Fitting a nanobody to the tryptophan patch of a Nif11 domain

The surface this binder covers is a mostly greasy patch where one helix runs out into a loop and the next helix begins. The target is a Nif11 domain-containing protein from Rubrobacteraceae, and the binder is a nanobody, a single antibody domain that reaches out with three loops, CDR1 to CDR3. Every structure and every verdict on binding here is computed; nothing was measured.

Target sequence: MERQEGTGGYRRDEALMAVARLSISDADFLRGMKRDPASTLWQYGFALSPQEMREAEDFLGNRRDAGDDDIREDLEREIRASAERRIWNN
Starting nanobody: QVQLVETGGGLVQAGGSLRLSCAASGSTSSILPVGWFRQAPGKEREFVATITWSEGYTYYADSVKGRFTISRDNGKNMVYLQMHSLKPEDTAIYYCAAKLRGSYSRSEKNIYWGQGTQVTVSS

The two are predicted to dock like this:
């Protein structure tokens, strides 16, 4: 179930999922996010909340020594888990 | 469709302050973030700060955190960059830019740039 207006809502989940999907599919984007997330998000047209930005930065910071394929695998897992939560939280 | 005009640049001594302004006009309802960038001679343009148009969330390059503040005035379609504790390394042409709502891509067709304003910090 997606949350309505009081909990950040459907659009926030889609923004982070879009960042994750683009990180999987676009090597330049992933490299940019590892180097300078704020500049990269601006360049690609994302407008994340402070909480969403912290989540993205924490995800990448926890994986600074990981290879790109490992990061992409973890991102795929997060996308799948997010989709399952929506189904169960109806 | 969107025009941006920067003002407020000039010559200032190290340690001084300047306030840059960016006036937006045209079809501004589609603007998502507005950012400030700068380019020193012989260097690539670099990100300085951004503010999201509707929400007012701000993000800064590490090199300017604590010294620069980006803000906006909703009623005047203005974005400001307040600069304090200026260093010679801050010398550059400063540009404001607006990215319009669209697909998540690096496409420049959705980006509008101002003409730039020169900031010179003397030692």
């Amino acid at each position: 179930m997606e949350r309505q207006e009081g909990t950040g809502g459907y659009r926030r989940d889609e923004a982070l999922m879009a960042v994750a999907r683009l990180s999987i599919s676009d090597a330049d984007f992933l490299r940019g996010m590892k180097r300078d997330p704020a500049s990269t998000l601006w360049q690609y047209g994302f407008a994340l909340s402070p909480q969403e930005m912290r989540e993205a930065e924490d995800f990448l910071g926890n994986r600074r020594d990981a290879g790109d394929d490992d990061i992409r695998e973890d991102l795929e897992r997060e996308i799948r888990a997010s989709a399952e939560r929506r189904i169960w939280n109806n | 469709q969107v025009q941006l005009v920067e003002t407020g640049g000039g010559l200032v001594q190290a340690g001084g302050s300047l306030r840059l302004s960016c006036a937006a006009s045209g079809s501004t309802s589609s603007i998502l973030p507005v950012g400030w960038f700068r380019q020193a001679p012989g260097k690539e343009r670099e990100f300085v700060a951004t503010i999201t148009w509707s929400e007012g969330y701000t993000y800064y390059a590490d090199s300017v955190k604590g010294r620069f503040t980006i803000s906006r005035d909703n009623g005047k379609n203005m974005v400001y960059l307040q600069m304090h504790s200026l260093k010679p390394e801050d010398t550059a042409i400063y540009y404001c830019a607006a990215k319009l709502r669209g697909s998540y891509s690096r496409s420049e067709k959705n980006i509008y740039w101002g003409q730039g304003t020169q900031v010179t910090v003397s030692s």

Numbering simply counts along each chain as shown, not by an antibody scheme. On the target, W42 is the centerpiece, touched in the starting model by the binder's P33, F37, A97 and I111. Beside it, the binder's K99, S105 and R106 meet Q43, Y44 and G45, while Y104 reaches A18 and F46. At the far edge, Y57 and Y59 from CDR2 cover L48, S49, P50 and M53. Each step below mutates the current lead, meaning the best design so far, and a mutation is kept only if predicted binding improves.

Q: What do L32P and G35L in CDR1 do, together with S105R in CDR3?

A: Predicted binding is weaker, so the starting design remains the current lead. There, L32 lightly touches the target's G45, G35 sits near W42, and the backbone of S105 hydrogen-bonds with the backbone of Y44. The model finds no reliable placement for the variant, so its new contacts can't be read. Leucine is much bulkier than glycine, which may be awkward beside W42, but three mutations arrive together and none can be singled out.

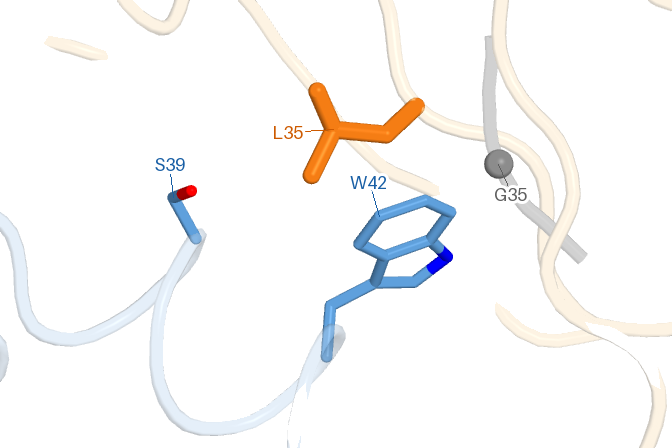
Close-up of G35L, with the old residue gray, the new one orange and the target's S39 and W42 blue. The close-ups each come from a single predicted structure, whose polar contacts are dashed; the text follows the consensus of the predictions, so the two can differ.

Q: What if S105 in CDR3 becomes threonine, S105T, on its own?

A: This mutation is expected to reduce affinity, and the lead stays put. S105 pairs backbone to backbone with the target's Y44, a bond that doesn't directly involve the side chain. Threonine is only slightly larger and still polar. The variant has no dependable pose, and the known contacts don't explain the loss.

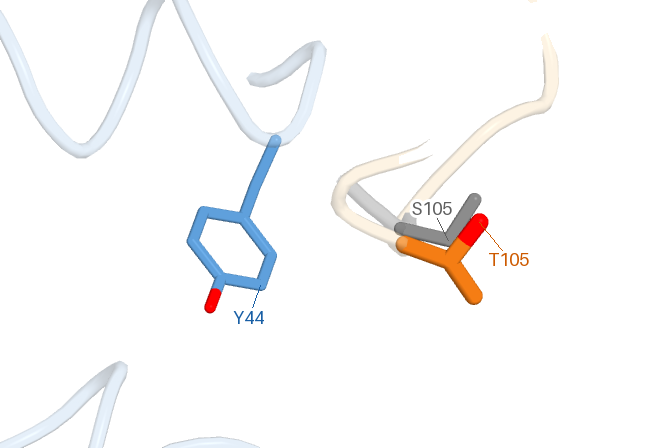
Close-up of S105T beside the target's Y44.

Q: How does K99R, a swap of one positive side chain for another in CDR3, fare?

A: Predicted binding is stronger, and R99 joins the current lead. K99 already hydrogen-bonds to the backbone of the target's Q43 and lies against Y44 and G45. R99 keeps all of that and adds contact with W42, while the binder's T50 gains a hydrogen bond to W42. The likely reason is that arginine keeps the charge and offers a larger side chain to lay over the tryptophan.

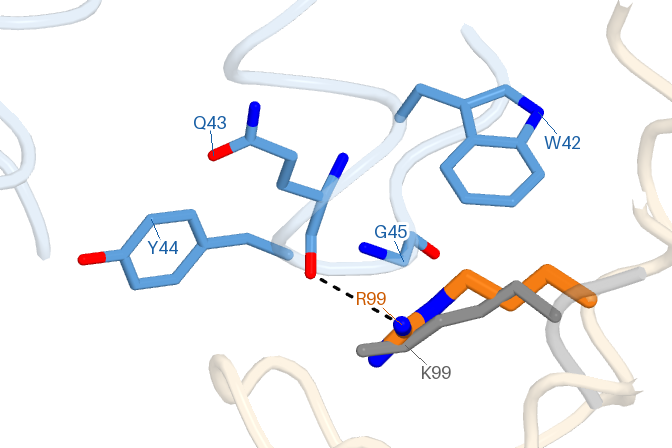
Close-up of K99R with the target's W42, Q43, Y44 and G45.

Q: Does Y104 in CDR3 need its hydroxyl, or will phenylalanine do, as in Y104F?

A: Phenylalanine is expected to reduce affinity, so Y104 stays. Both side chains rest against the same target residues, A18, G45 and F46. The mutation removes only a hydroxyl, and no hydrogen bond from it to the target appears in the model, so the contacts leave the drop unexplained.

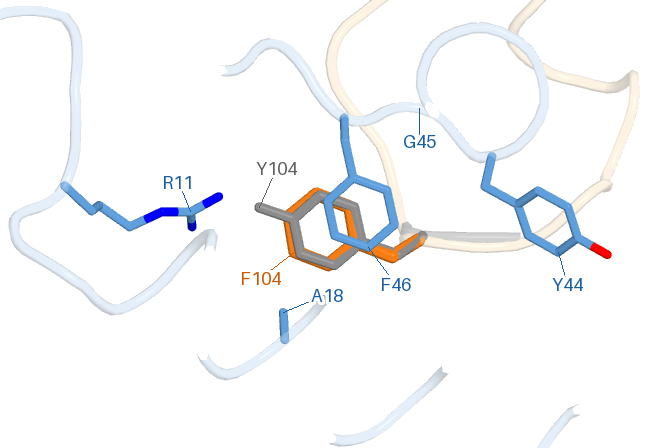
Close-up of Y104F with the target's R11, A18, Y44, G45 and F46.

Q: What happens when R106, also in CDR3, has its charge reversed by R106E?

A: Predicted binding is far weaker, and the lead is unchanged. R106 hydrogen-bonds to the target's Q43 and lies along Y44. With glutamate the model no longer settles on a trustworthy pose. A shorter, negative side chain is probably a poor stand-in for a long, positive one here.

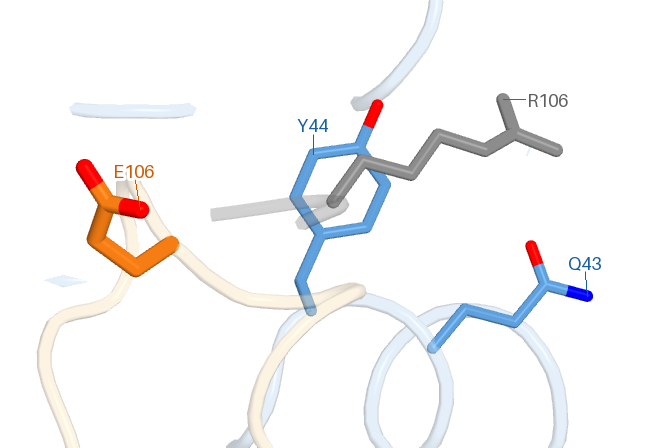
Close-up of R106E, laid onto the earlier design's pose, with the target's Q43 and Y44.

Q: Can a greasy but non-aromatic side chain replace Y104, as in Y104L?

A: The model says no: affinity is expected to fall sharply, and Y104 remains. The tyrosine covers the target's A18, G45 and F46, whereas the leucine variant has no confidently predicted arrangement. Leucine is hydrophobic but smaller and has no ring, so it probably fills this spot less well.

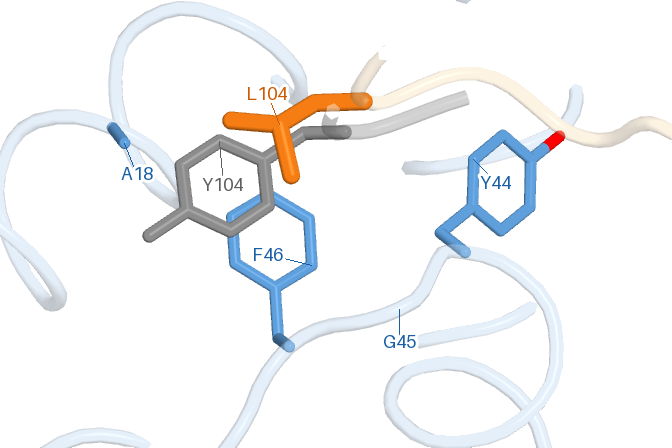
Close-up of Y104L with the target's A18, Y44, G45 and F46.

Q: What is the combined effect of P33N in CDR1, Y57S in CDR2 and S103Y in CDR3?

A: Together they are expected to reduce affinity greatly, and none is carried forward. P33 rests on the target's W42, Y57 covers S49 and P50, and S103 only grazes Y44. The variant's pose is too uncertain to read. Two of the mutations put small or polar side chains where hydrophobic contact was being made, a plausible cause, though the step can't divide the blame.

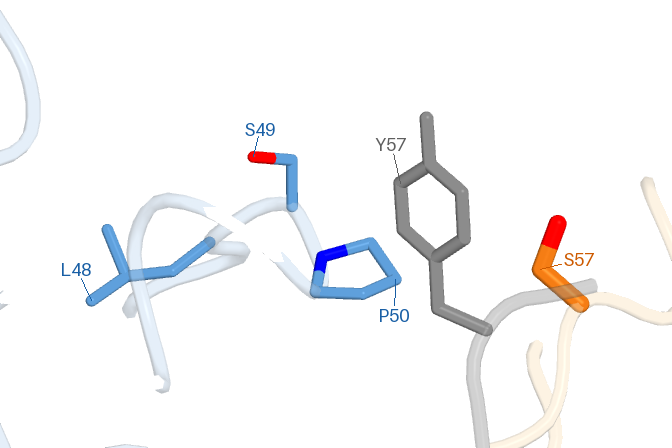
Close-up of Y57S with the target's L48, S49 and P50.

Q: How do Y104T and R106H, two neighboring CDR3 mutations, behave as a pair?

A: Predicted binding is much weaker, so both original residues stay. Y104 sits on the target's A18, G45 and F46; R106 hydrogen-bonds to Q43 and leans on Y44. No firm pose emerges for the pair. Threonine is far smaller than tyrosine, which likely leaves much of that surface bare, but histidine at 106 may share responsibility.

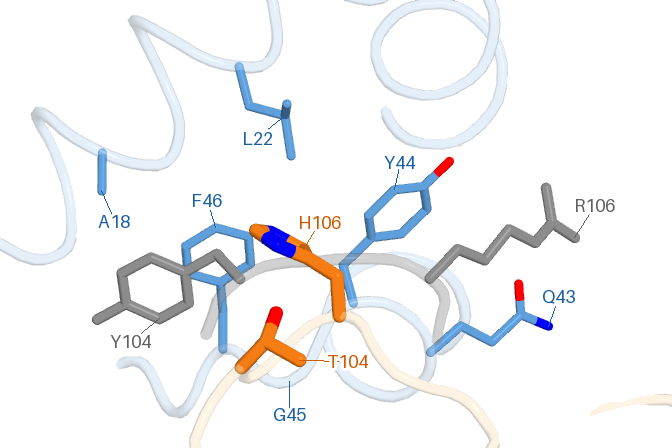
Close-up of Y104T and R106H with the target's A18, L22, Q43, Y44, G45 and F46.

Q: What do R99V and S105M do together in CDR3?

A: A large loss of affinity is expected, and R99 and S105 are retained. R99 spans the target's W42, Y44 and G45 and hydrogen-bonds to the backbone of Q43; S105 holds its backbone pairing with Y44. The new contacts can't be trusted. Valine is short and uncharged, with no way to make the arginine's side-chain hydrogen bond, though S105M could also contribute.

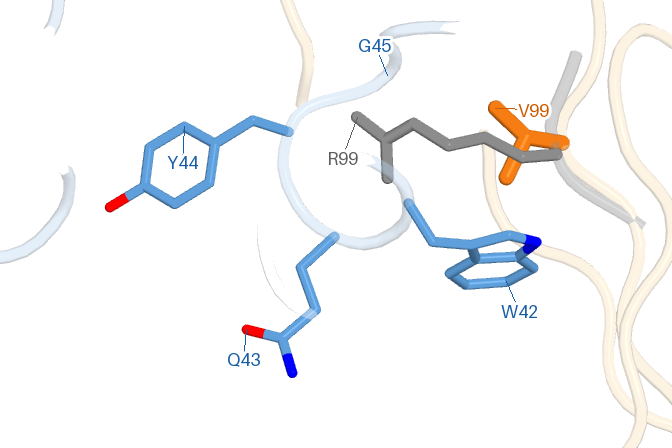
Close-up of R99V, laid onto the earlier design's pose, with the target's W42, Q43, Y44 and G45.

Q: What do P33I in CDR1, W53V in CDR2 and S105T in CDR3 do as a set?

A: Predicted binding is stronger, and all three enter the current lead. I33 keeps the contact with the target's W42 and adds A47. T105 keeps the backbone pairing with Y44, while position 53 has no steady contact before or after. Elsewhere, L32 now covers G45 and A47, and R99 also bonds to the backbone of Y44, though T50 loses its hydrogen bond to W42. Isoleucine's greasy bulk may help, but the gain belongs to the set. S105T looked unfavorable alone, in an earlier lead.

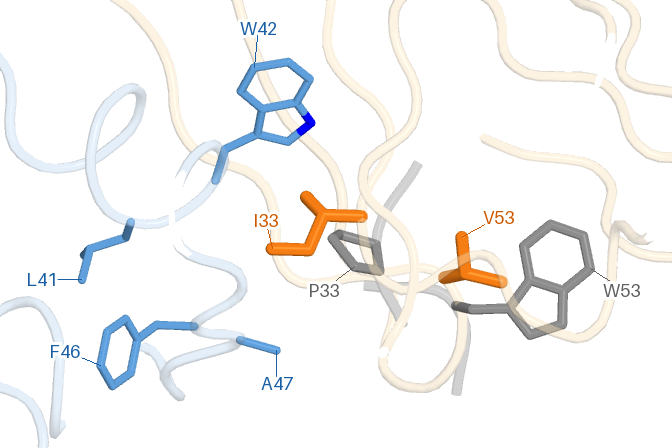
Close-up of P33I and W53V with the target's L41, W42, F46 and A47.

Q: How do Y57W in CDR2 and S103P in CDR3 perform together?

A: The pair is expected to enhance affinity, and both mutations are kept. W57 lies on the same target residues as Y57 did, L48, S49 and P50, and P103 touches Y44 as lightly as S103. The contact list barely changes, so it doesn't explain the gain. Tryptophan's larger aromatic surface is one possible source, but S103P came along too.

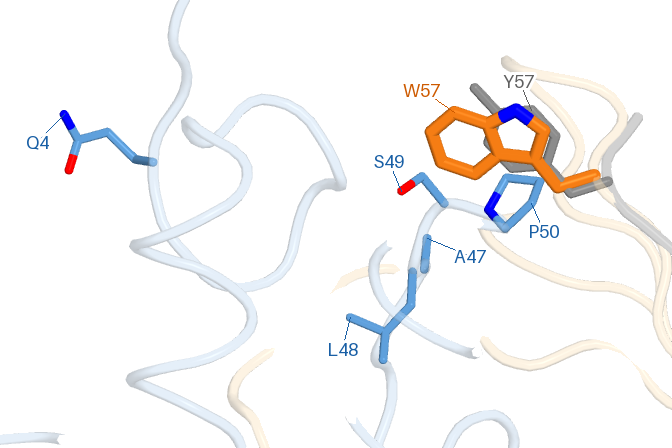
Close-up of Y57W with the target's Q4, A47, L48, S49 and P50.

Q: What if CDR3 takes on two large aromatics, A97Y and R99W?

A: Predicted binding drops steeply, and the lead holds. A97 is a small residue resting on the target's W42. R99 reaches W42, Q43, Y44 and G45 and hydrogen-bonds to the backbones of Q43 and Y44. The model offers no convincing pose for the replacements. Losing the arginine's charge may hurt, as may the added bulk at 97; the pair doesn't separate them.

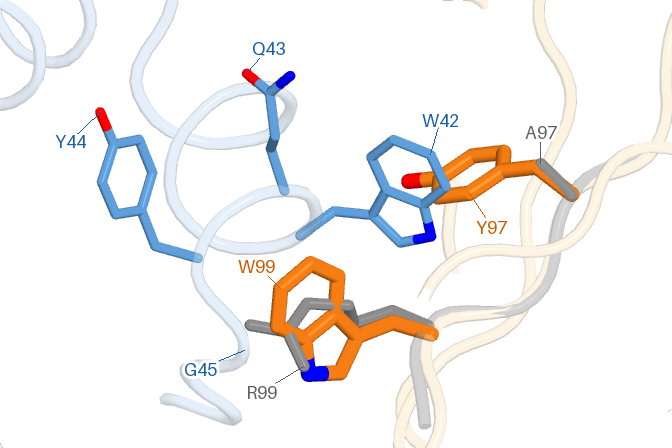
Close-up of A97Y and R99W, laid onto the earlier design's pose, with the target's W42, Q43, Y44 and G45.

Q: What follows from Y59M in CDR2 with S107N in CDR3?

A: Affinity is expected to fall greatly, so neither is adopted. Y59 hydrogen-bonds to the backbone of the target's L48 and S49 and rests on M53. M59 keeps M53 and adds A38, but the hydrogen bond goes, as methionine has no hydroxyl to offer. N107 brushes Q43 just as S107 did. F47 also loses S39, and R106 loses Q43, while R99 gains a bond to the backbone of W42. The missing hydrogen bond is the likeliest culprit.

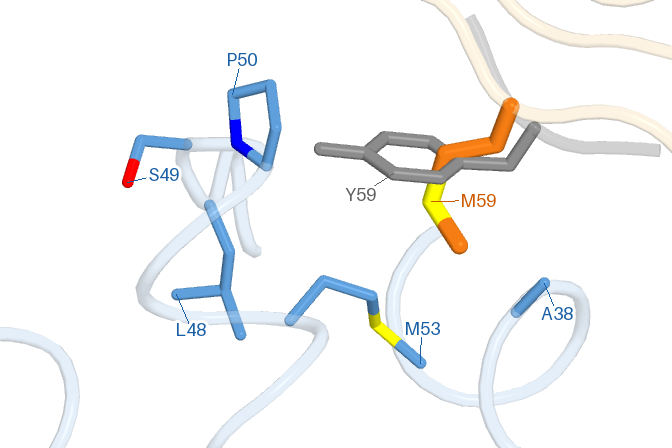
Close-up of Y59M with the target's A38, L48, S49, P50 and M53.

Q: What do L32Q in CDR1 and A98V in CDR3 do together?

A: Predicted binding is far weaker, and the lead stands. L32 lies snugly on the target's G45 and A47, but Q32 makes only slight contact with them, perhaps because a polar side chain suits this greasy spot less. V98 stays about as close to W42 as A98 was. R99, R106 and I111 all lose contact with Q43, so the damage spreads, and the two mutations remain entangled.

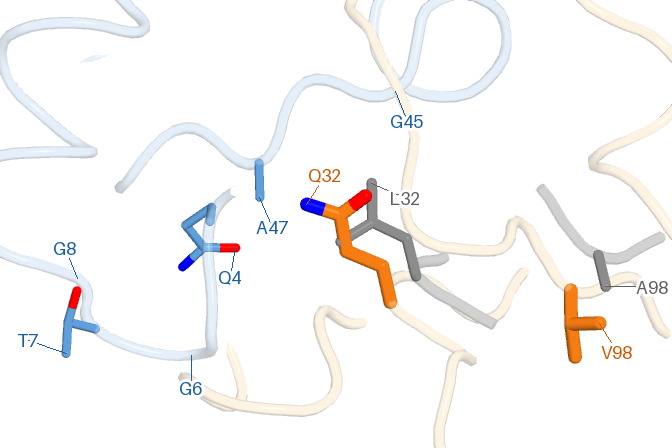
Close-up of L32Q and A98V with the target's Q4, G6, T7, G8, G45 and A47.

Q: Can a much smaller hydroxyl-bearing residue stand in at 59, as in Y59S, alongside P103V in CDR3?

A: A severe loss of affinity is expected, and Y59 and P103 stay. S59 has no hydrogen bond to the backbone of the target's L48 and S49 and only skims A38 and M53. V103 touches Y44 as faintly as P103. R106 and I111 also let go of Q43. Serine is probably too small to do tyrosine's work.

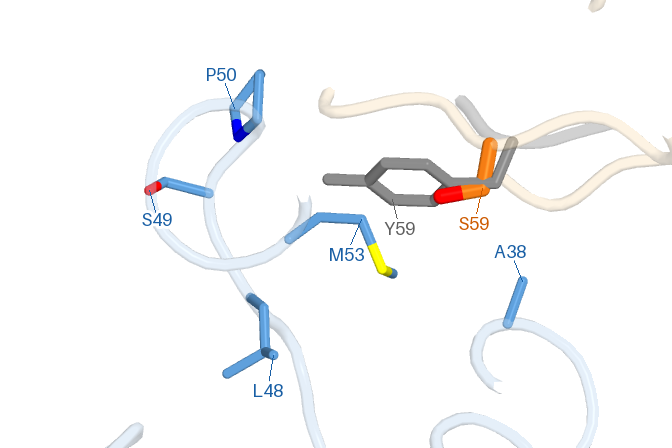
Close-up of Y59S with the target's A38, L48, S49, P50 and M53.

Q: What happens with R106S and I111E, both in CDR3?

A: Predicted binding is much weaker, and the lead is unchanged. R106 covers the target's Q43 and Y44, but S106 has no lasting contact. I111 rests on W42 and Q43, while E111 barely meets W42. R99 also loses its hold on Y44, and L32 its contact with A47. A charged glutamate is likely a poor match for the tryptophan, though the loss of R106 is tangled up with it.

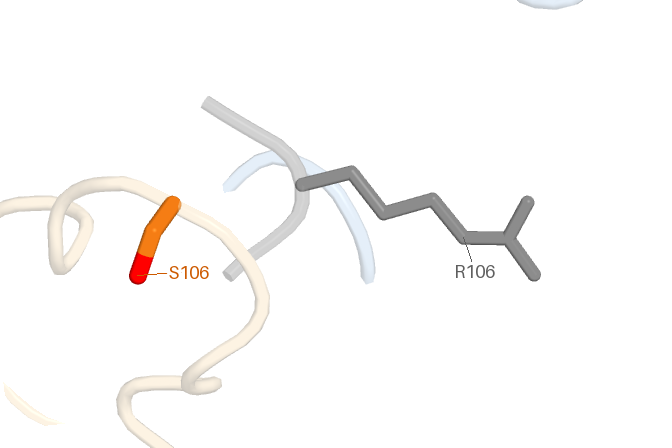
Close-up of R106S, with the old binder laid onto the new pose and no target residue close enough to be drawn.

Q: Could a positive charge work at 59, as in Y59K, with E55Q beside it in CDR2?

A: The pair is expected to reduce affinity strongly, and neither mutation is kept. K59 forms a salt bridge with the target's E57 and touches A38 and M53, but the hydrogen bond to the backbone of L48 and S49 is gone. So are F47's contact with S39 and T105's backbone pairing with Y44. Binder residue 55 has no steady contact either way. The new salt bridge apparently doesn't repay what is lost.

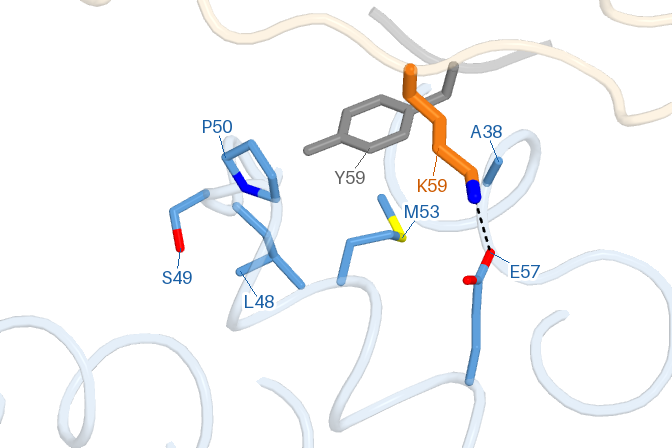
Close-up of Y59K with the target's A38, L48, S49, P50, M53 and E57.

Q: What do Y104H and R106F do together in CDR3?

A: Predicted binding is far weaker, so Y104 and R106 remain. H104 makes no steady contact, where Y104 covered the target's A18, G45 and F46. F106 keeps Y44 but gives up Q43. L32 also loses G45 and A47, and a new bond from R99 to the backbone of W42 doesn't make up for it. Histidine's smaller, more polar ring seems a poor substitute for tyrosine's, though R106F may add to the harm.

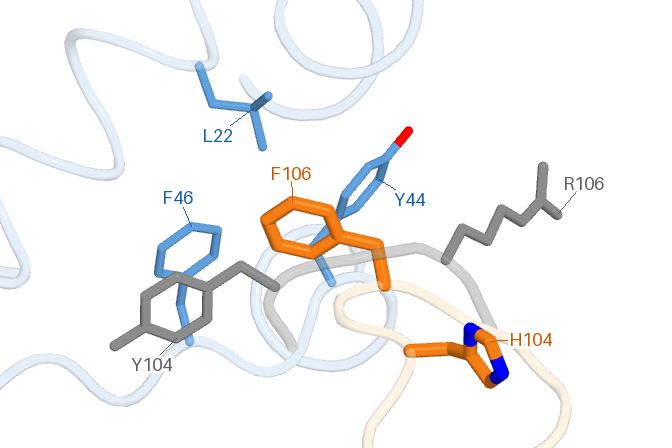
Close-up of Y104H and R106F, with the old binder laid onto the new pose, and the target's L22, Y44 and F46.

The overall best is therefore the lead that emerged from the Y57W and S103P step. It differs from the start by P33I, W53V, Y57W, K99R, S103P and S105T, and its predicted binding is far stronger than the starting design's.

Final nanobody: QVQLVETGGGLVQAGGSLRLSCAASGSTSSILIVGWFRQAPGKEREFVATITVSEGWTYYADSVKGRFTISRDNGKNMVYLQMHSLKPEDTAIYYCAARLRGPYTRSEKNIYWGQGTQVTVSS

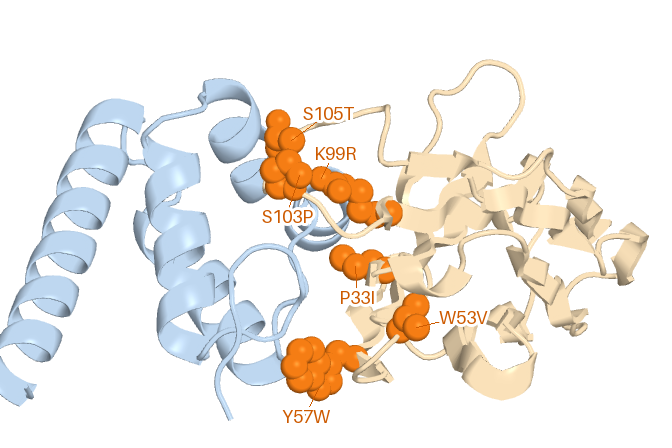
The whole final complex, with the target pale blue, the binder pale orange and the side chains that differ from the start shown as orange spheres.

What does this target want from a binder? Above all, the predictions favor a greasy cover over W42. In the final model I33, F37, A97, I111 and W113 all touch it, and polar or charged replacements at 33 and 111 appear only in losing combinations. At 32, leucine on G45 and A47 looks better than proline or glutamine, again judged from combined mutations.

Next to that cover, they favor arginine at 99, which lies across W42 and hydrogen-bonds to the backbone of Q43 and Y44. Lysine is workable but weaker; valine and tryptophan fail in company. Position 106 also favors arginine, against Q43 and Y44. Glutamate fails there alone, and histidine, serine and phenylalanine fail in pairs.

Position 104 wants tyrosine against A18, G45 and F46. Phenylalanine costs something and leucine far more, while threonine and histidine fail alongside other mutations. At 59, tyrosine's hydrogen bond to the backbone of L48 and S49 looks hard to replace: methionine, serine and lysine all lose it, each in a losing pair. At 57, a broad aromatic suits L48, S49 and P50, with tryptophan favored over tyrosine, though only as part of a pair.

Position 105 calls for caution. Its backbone pairing with Y44 survives in the best design with threonine, yet threonine alone looked worse earlier, so its value seems to depend on its surroundings. What to avoid, as far as these predictions go, is trimming the large side chains at 57, 59 and 104, removing the positive charge at 99 or 106, and trading the tyrosine at 59 for a new salt bridge.